The target is an Rha family transcriptional regulator from Rhodobacterales: MARNPLQAQIHIGRQQLAMDDDDYRDLLERVTGQRSSARLNDDQRRAVINELKRLGFAARPPAGRYRKASEKSHVRYIFALWGELKRKGIWRNPERSSLLAFVEARTGKADPEWLTAAEAHPVIEALKAMQRQEKRDA

The starting design is a 78-residue minibinder: QSIYERYNLFVDSVAKMSFDEFATGMREFSKAAGTPESKAEELIDEAQEAIDNGKNEDNAKMSAVYDLYSEAMRLAAQ

Computed backbone of the complex, before any changes:
């Protein structure tokens, strides 16, 4: 689907900025007047890319402070699920420490990085269950 | 090897797999775990569709591996 190089670059910039769907749609509307990228022409795509760059798309990650994504797929998945819950307003405390407490309560380990994929199962299941309940209630 | 150990090993390597290697791994896991082949194929197709729609490839593959493992656990508990 991402056959257009400009569209691929938009996708990378969105991921680099950790931009959720609502923020992305707001950016699209602000820059192009549309909330979907499906009908953008290439001039509009370049305008979106320029706005992403203004927001820090090409900025190097802060050196040595934090931020390096885990090399473990299940850990990255936990943080992705958590990010979705935060963006939907289901998870109120945005501090990383609130996720770490949630993980420790379910696994006995203070850092998701220390979990095997199987040990992460109750964490992932609980995060997915929170998403399912919100959808059902909404 | 137990399904628990197989799952850990699969997840440890899934980020480095091409999509074809991931799909092969899903099918092999499904056979070893005794889940229906149709479930594995459904999850592979969903991962491809998610990637085509702009989802992060690593997360799409991980979601599929997790769901297949969860199905295997559910069936083993019956």
């Amino acid at each position: 689907m991402a056959r257009n190089p400009l569209q691929a670059q938009i996708h990378i910039g969105r991921q680099q900025l950790a931009m959720d769907d609502d923020d992305y749609r707001d950016l699209l509307e602000r820059v192009t007047g549309q909330r979907s990228s499906a009908r953008l022409n290439d001039d509009q795509r370049r305008a979106v890319i320029n706005e992403l760059k203004r927001l820090g798309f090409a900025a190097r990650p802060p050196a040595g402070r934090y931020r390096k994504a885990s090399e473990k797929s299940h850990v990255r998945y936990i943080f992705a699920l958590w990010g979705e819950l935060k963006r939907k307003g289901i998870w109120r405390n945005p501090e990383r420490s609130s996720l770490l407490a949630f993980v420790e309560a379910r696994t006995g380990k203070a850092d998701p990085e220390w979990l095997t994929a199987a040990e992460a199962h109750p964490v992932i299941e609980a995060l997915k269950a929170m998403q399912r309940q919100e959808k059902r209630d909404a | 090897q137990s399904i628990y150990e197989r799952y850990n090993l699969f997840v440890d390597s899934v980020a480095k797999m091409s999509f074809d290697e991931f799909a092969t791994g899903m099918r092999e896991f499904s056979k070893a775990a005794g889940t229906p082949e149709s479930k594995a194929e459904e999850l592979i197709d969903e991962a491809q569709e998610a990637i085509d729609n702009g989802k992060n490839e690593d997360n799409a593959k991980m979601s599929a591996v997790y769901d297949l493992y969860s199905e295997a656990m559910r069936l083993a508990a019956q």

The site is mostly helical and spans target residues S73 to A80 and T116 to K128. Binder helix 1 lies against target H74, A117 and A118, while binder helix 4 runs from target S73, R76 and Y77 across to H121, E125 and K128. All structures and binding effects described here are computed, and none has been measured. Each variant makes one swap in the running best, which is at first the starting design.

Problem: What does A15G do in binder helix 1?

Solution: It is predicted to be beneficial and becomes the running best. The alanine grazes target S73 and R76, whereas glycine grazes only S73. Elsewhere, binder S70 and M73 lose contact with target H121. These changes do not explain the gain.

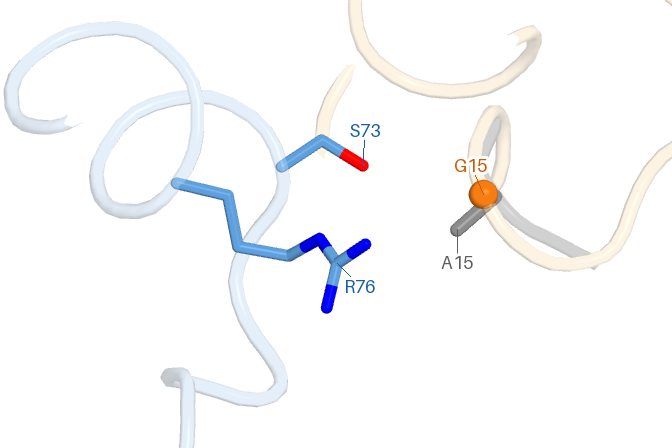
A15G near target S73 and R76, with the old side chain in gray, the new one in orange and target residues in blue. Each close-up shows one of several predicted models, with close polar atoms joined by dashes; the description keeps to bonds found in a majority of the models.

Problem: How does N8M, in helix 1, fare?

Solution: Predicted affinity is far lower, so N8 stays. This asparagine hydrogen-bonds to the backbone of target A117 and A118. Methionine has no amide to make those bonds, which may be why the variant cannot be placed reliably.

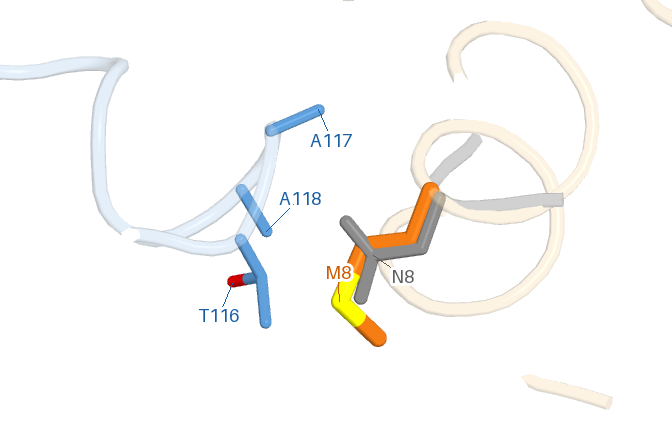
N8M laid onto the earlier pose, beside target T116, A117 and A118.

Problem: What happens with N59K in helix 4?

Solution: It falls far behind in the prediction and is set aside. Binder N59 only brushes target R76, Y77 and A80. The variant's pose is uncertain, but a longer, positively charged side chain may be unwelcome near that arginine.

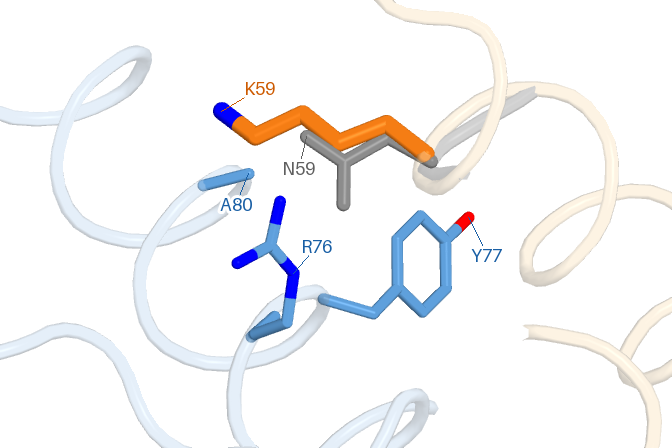
N59K laid onto the earlier pose, with target R76, Y77 and A80.

Problem: What is the effect of Y4P, early in helix 1?

Solution: The variant is predicted to bind better and becomes the running best. Tyrosine rests against target A118, which proline hardly reaches. Binder N59 now packs against target Y77, and binder S70 regains its hydrogen bond to target H121. Meanwhile, binder Y66 loses its bond to the backbone of target E125, and binder D67 loses a salt bridge with target K128. Proline is often tolerated in a helix's first turn, and its smaller size may let the interface resettle.

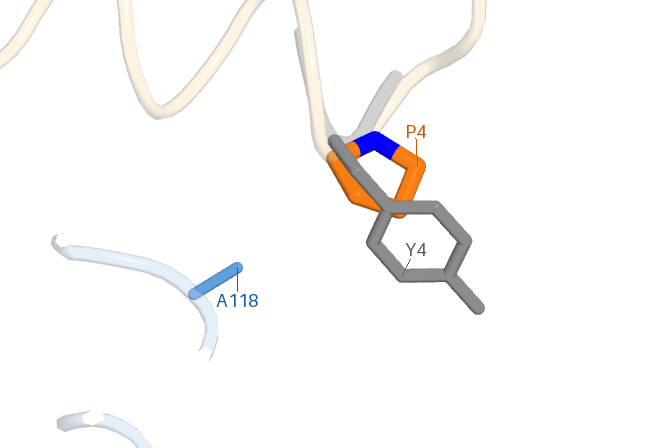
Y4P beside target A118.

Problem: How does M62Y, in helix 4, compare?

Solution: It underperforms badly in silico and is dropped. Like methionine, tyrosine lies against target S73, H74 and Y77, and binder Y66 gains a hydrogen bond to target E125. However, binder V11, D58 and N59 lose their respective contacts with target H74, R76 and Y77. The rigid ring may fit only at its neighbors' expense.

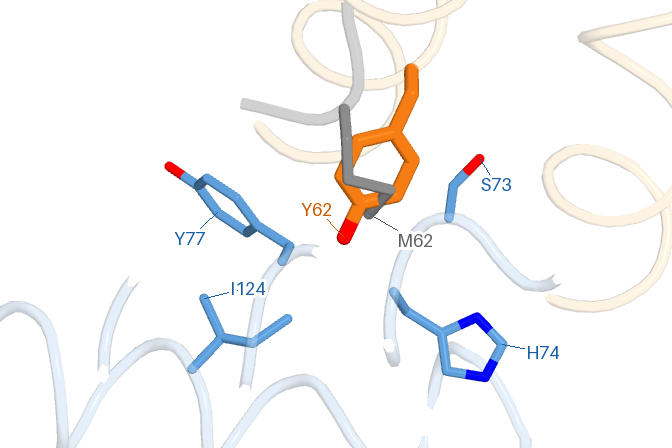
M62Y among target S73, H74, Y77 and I124.

Problem: What follows from V11S in helix 1?

Solution: The swap is predicted to be strongly deleterious, so V11 remains. Valine sits against target H74 and A117, while the serine variant has no dependable pose. A small polar group probably cannot replace that nonpolar packing.

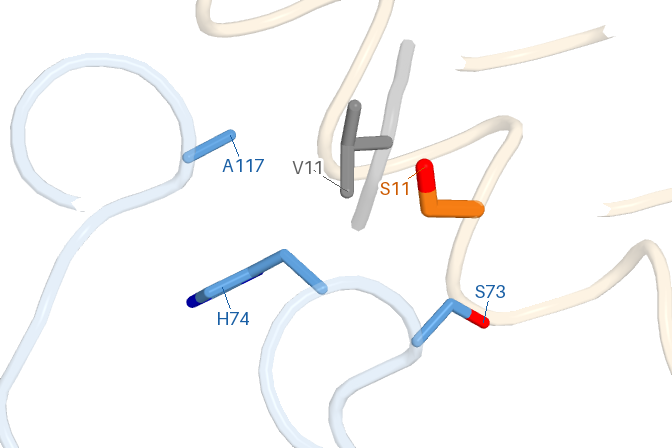
V11S with target S73, H74 and A117.

Problem: What does P4I do in helix 1?

Solution: It is predicted to bind much worse, and proline is kept. Either residue makes only glancing contact with target A118, but the binder shifts position with isoleucine. The local contacts do not account for so large a loss.

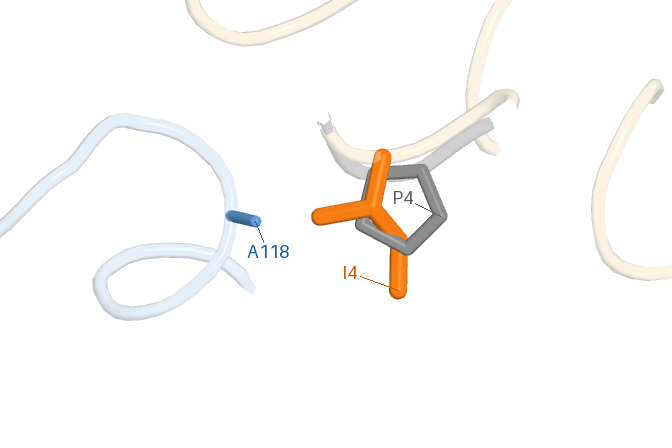
P4I next to target A118.

Problem: How does D58Y, in helix 4, fare?

Solution: Predicted affinity drops sharply, so D58 stays. The aspartate forms a salt bridge with target R76, and the tyrosine variant cannot be positioned with confidence. Losing the complementary charge is a likely cause, though added bulk may also matter.

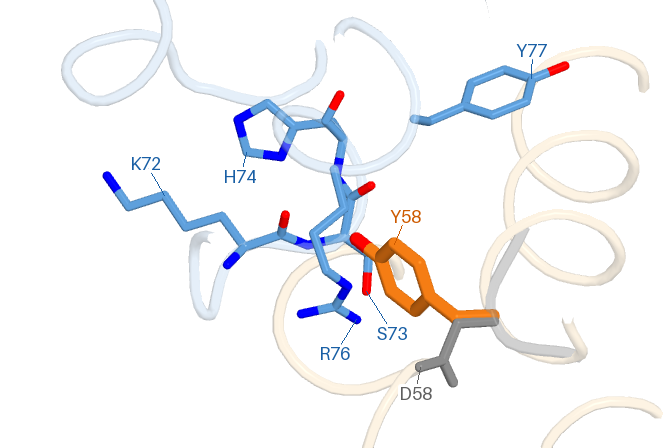
D58Y laid onto the earlier pose, near target S73, R76 and Y77.

Problem: What happens with S70Q in helix 4?

Solution: It comes out far behind in the prediction and is not kept. Serine hydrogen-bonds to target H121, whereas glutamine yields no trustworthy pose. Glutamine can also form hydrogen bonds, so its extra length may be the difficulty.

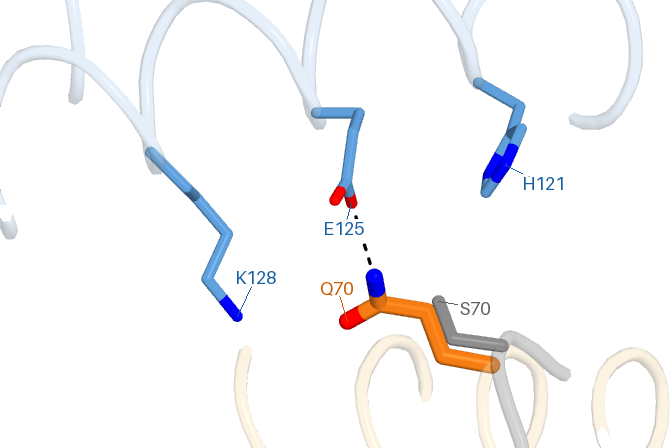
S70Q with target H121, E125 and K128.

Problem: What is the effect of D67P in helix 4?

Solution: It is predicted to be highly deleterious, and D67 remains. In the running best, this aspartate only skims target K128. The variant's placement is unresolved, but proline lacks the backbone NH needed in mid-helix and probably distorts a segment carrying much of the interface.

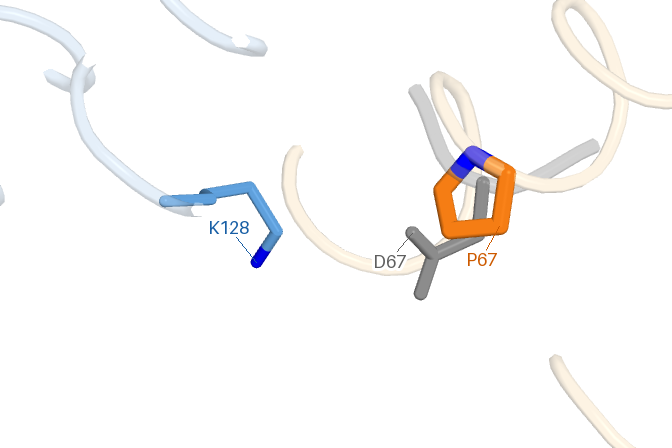
D67P laid onto the earlier pose, beside target K128.

Problem: How does Y66W, in helix 4, compare?

Solution: The variant is predicted to bind far worse and is set aside. Tyrosine lies across target H121, I124, E125 and K128. No reliable pose emerges with tryptophan, whose larger ring system may crowd this largely polar patch.

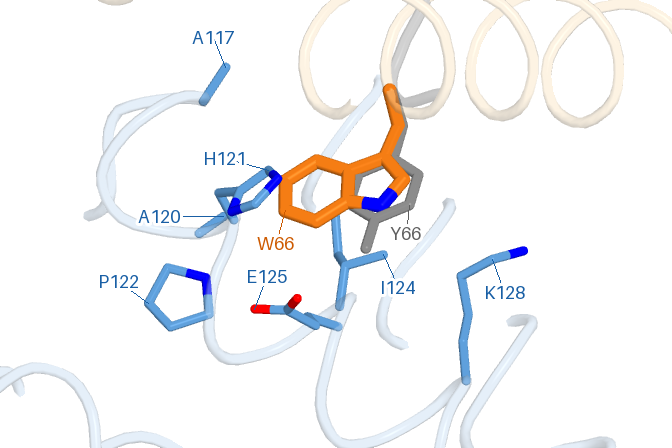
Y66W laid onto the earlier pose, facing target H121, I124, E125 and K128.

Problem: What does M62S do in helix 4?

Solution: Predicted affinity is much lower, so methionine stays. It nestles against target S73, H74 and Y77, and serine is probably too short and polar to cover that surface. The variant's own contacts are uncertain.

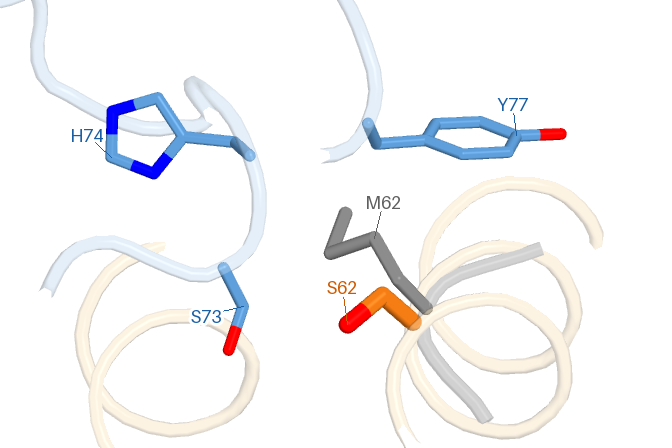
M62S laid onto the earlier pose, with target S73, H74 and Y77.

Problem: What about M62Q at the same position?

Solution: It underperforms heavily in silico and is dropped. Glutamine is close to methionine in length, yet it gives no convincing pose against target S73, H74 and Y77. Together with the tyrosine and serine variants, this suggests a need for a side chain that is both flexible and nonpolar.

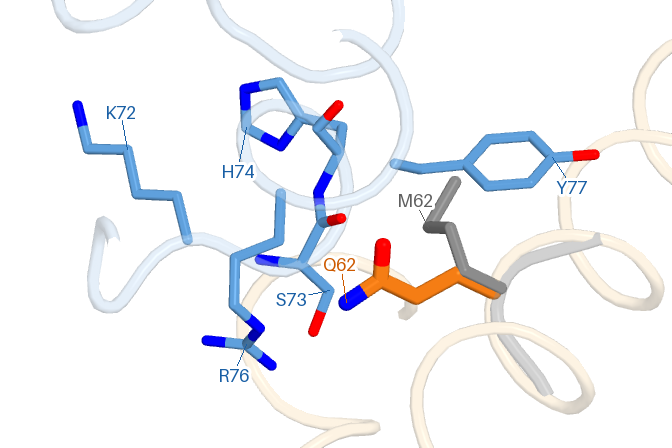
M62Q laid onto the earlier pose, near target S73, H74 and Y77.

Problem: What follows from N8Y in helix 1?

Solution: It lands far behind in the prediction, and N8 is retained. Tyrosine packs against target A117 and A118 in place of asparagine's hydrogen bonds, and the pose moves. Binder Y7 leaves those alanines for target H121, binder D58 gains a hydrogen bond to target S73, and binder N59 loses target Y77. The new contacts apparently do not repay the lost ones.

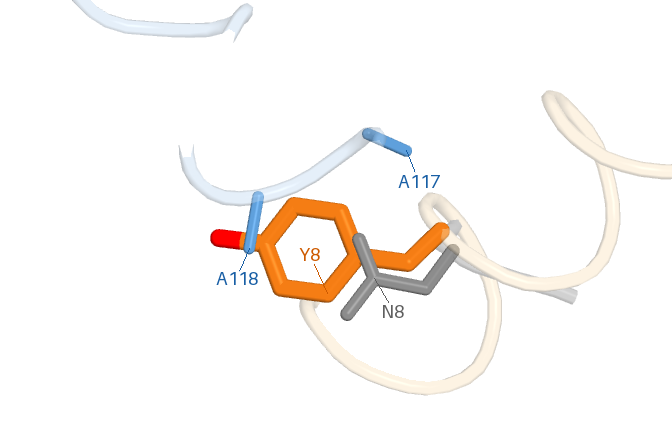
N8Y beside target A117 and A118, with the old binder laid onto the new pose.

Problem: How does N8K fare there?

Solution: It is predicted to bind much worse, leaving the running best unchanged. Lysine gives no well-defined pose. As with methionine and tyrosine, the likely cost is the loss of a short amide suited to the backbone of target A117 and A118.

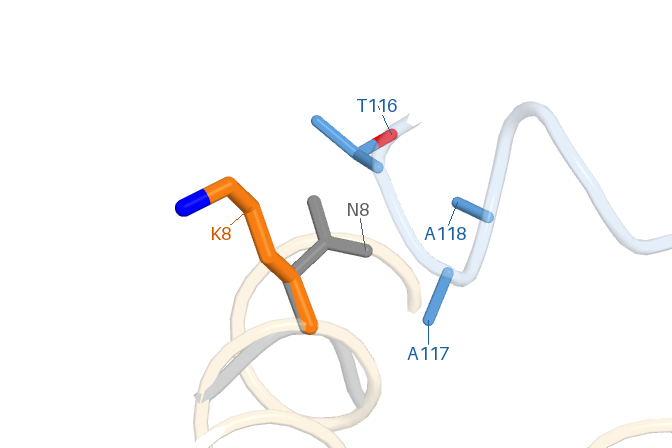
N8K laid onto the earlier pose, with target T116, A117 and A118.

Problem: What happens with Y66S in helix 4?

Solution: Predicted affinity is higher, and this variant becomes the running best. Tyrosine's packing against target H121, I124, E125 and K128 gives way to a serine hydrogen bond with K128. That lysine also gains a hydrogen bond to the backbone of binder S63 and a salt bridge with binder D67, while binder S70 adds a bond to target E125. Given the tryptophan result, a small side chain plausibly leaves room for these polar partners to meet.

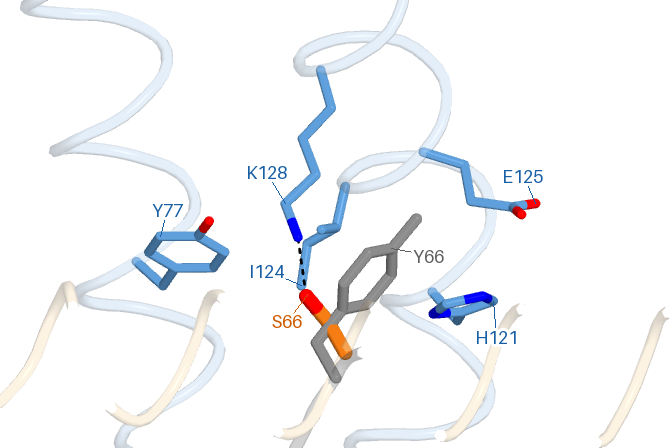
Y66S among target Y77, H121, I124, E125 and K128.

Problem: What does Y7V do in helix 1?

Solution: It is predicted to be strongly deleterious, so Y7 stays. The tyrosine covers target A117 and A118, while the valine variant cannot be placed with any certainty. Valine probably lacks the reach and broad face to cover these small residues.

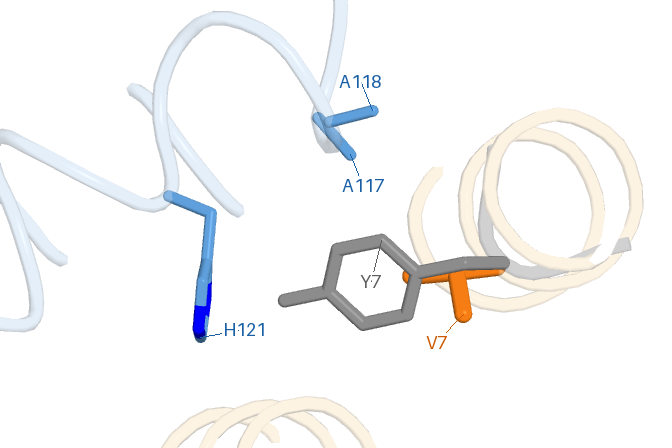
Y7V laid onto the earlier pose, near target A117, A118 and H121.

The best design overall carries Y4P+A15G+Y66S and is predicted to bind far better than the start: QSIPERYNLFVDSVGKMSFDEFATGMREFSKAAGTPESKAEELIDEAQEAIDNGKNEDNAKMSAVSDLYSEAMRLAAQ

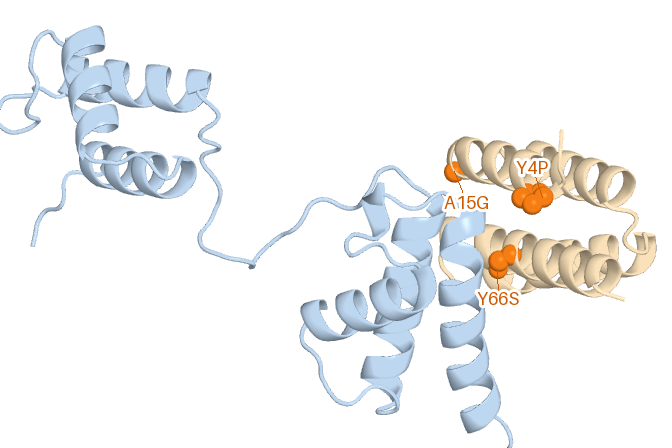
The final complex, with the target in pale blue, the binder in pale orange and the side chains changed by Y4P+A15G+Y66S as orange spheres.

On binder helix 1, the predictions favor a broad ring at Y7 over target A117 and A118, a short amide at N8 for their backbone, and a nonpolar V11 against target H74 and A117. Proline at binder position 4 and glycine at 15 are also preferred, though the contacts leave the reasons unclear.

On binder helix 4, they favor an acidic D58 opposite target R76 and a flexible, nonpolar M62 against target S73, H74 and Y77. Small polar side chains at binder positions 66 and 70, together with D67, suit target H121, E125 and K128. Binder Y69 also rests against target H121, but no variant tests it.

The predictions argue against larger side chains at binder positions 66 and 70, lysine at 59, a ring or polar group at 62, proline in the middle of helix 4, and trading the polar contacts of N8 or D58 for bulk.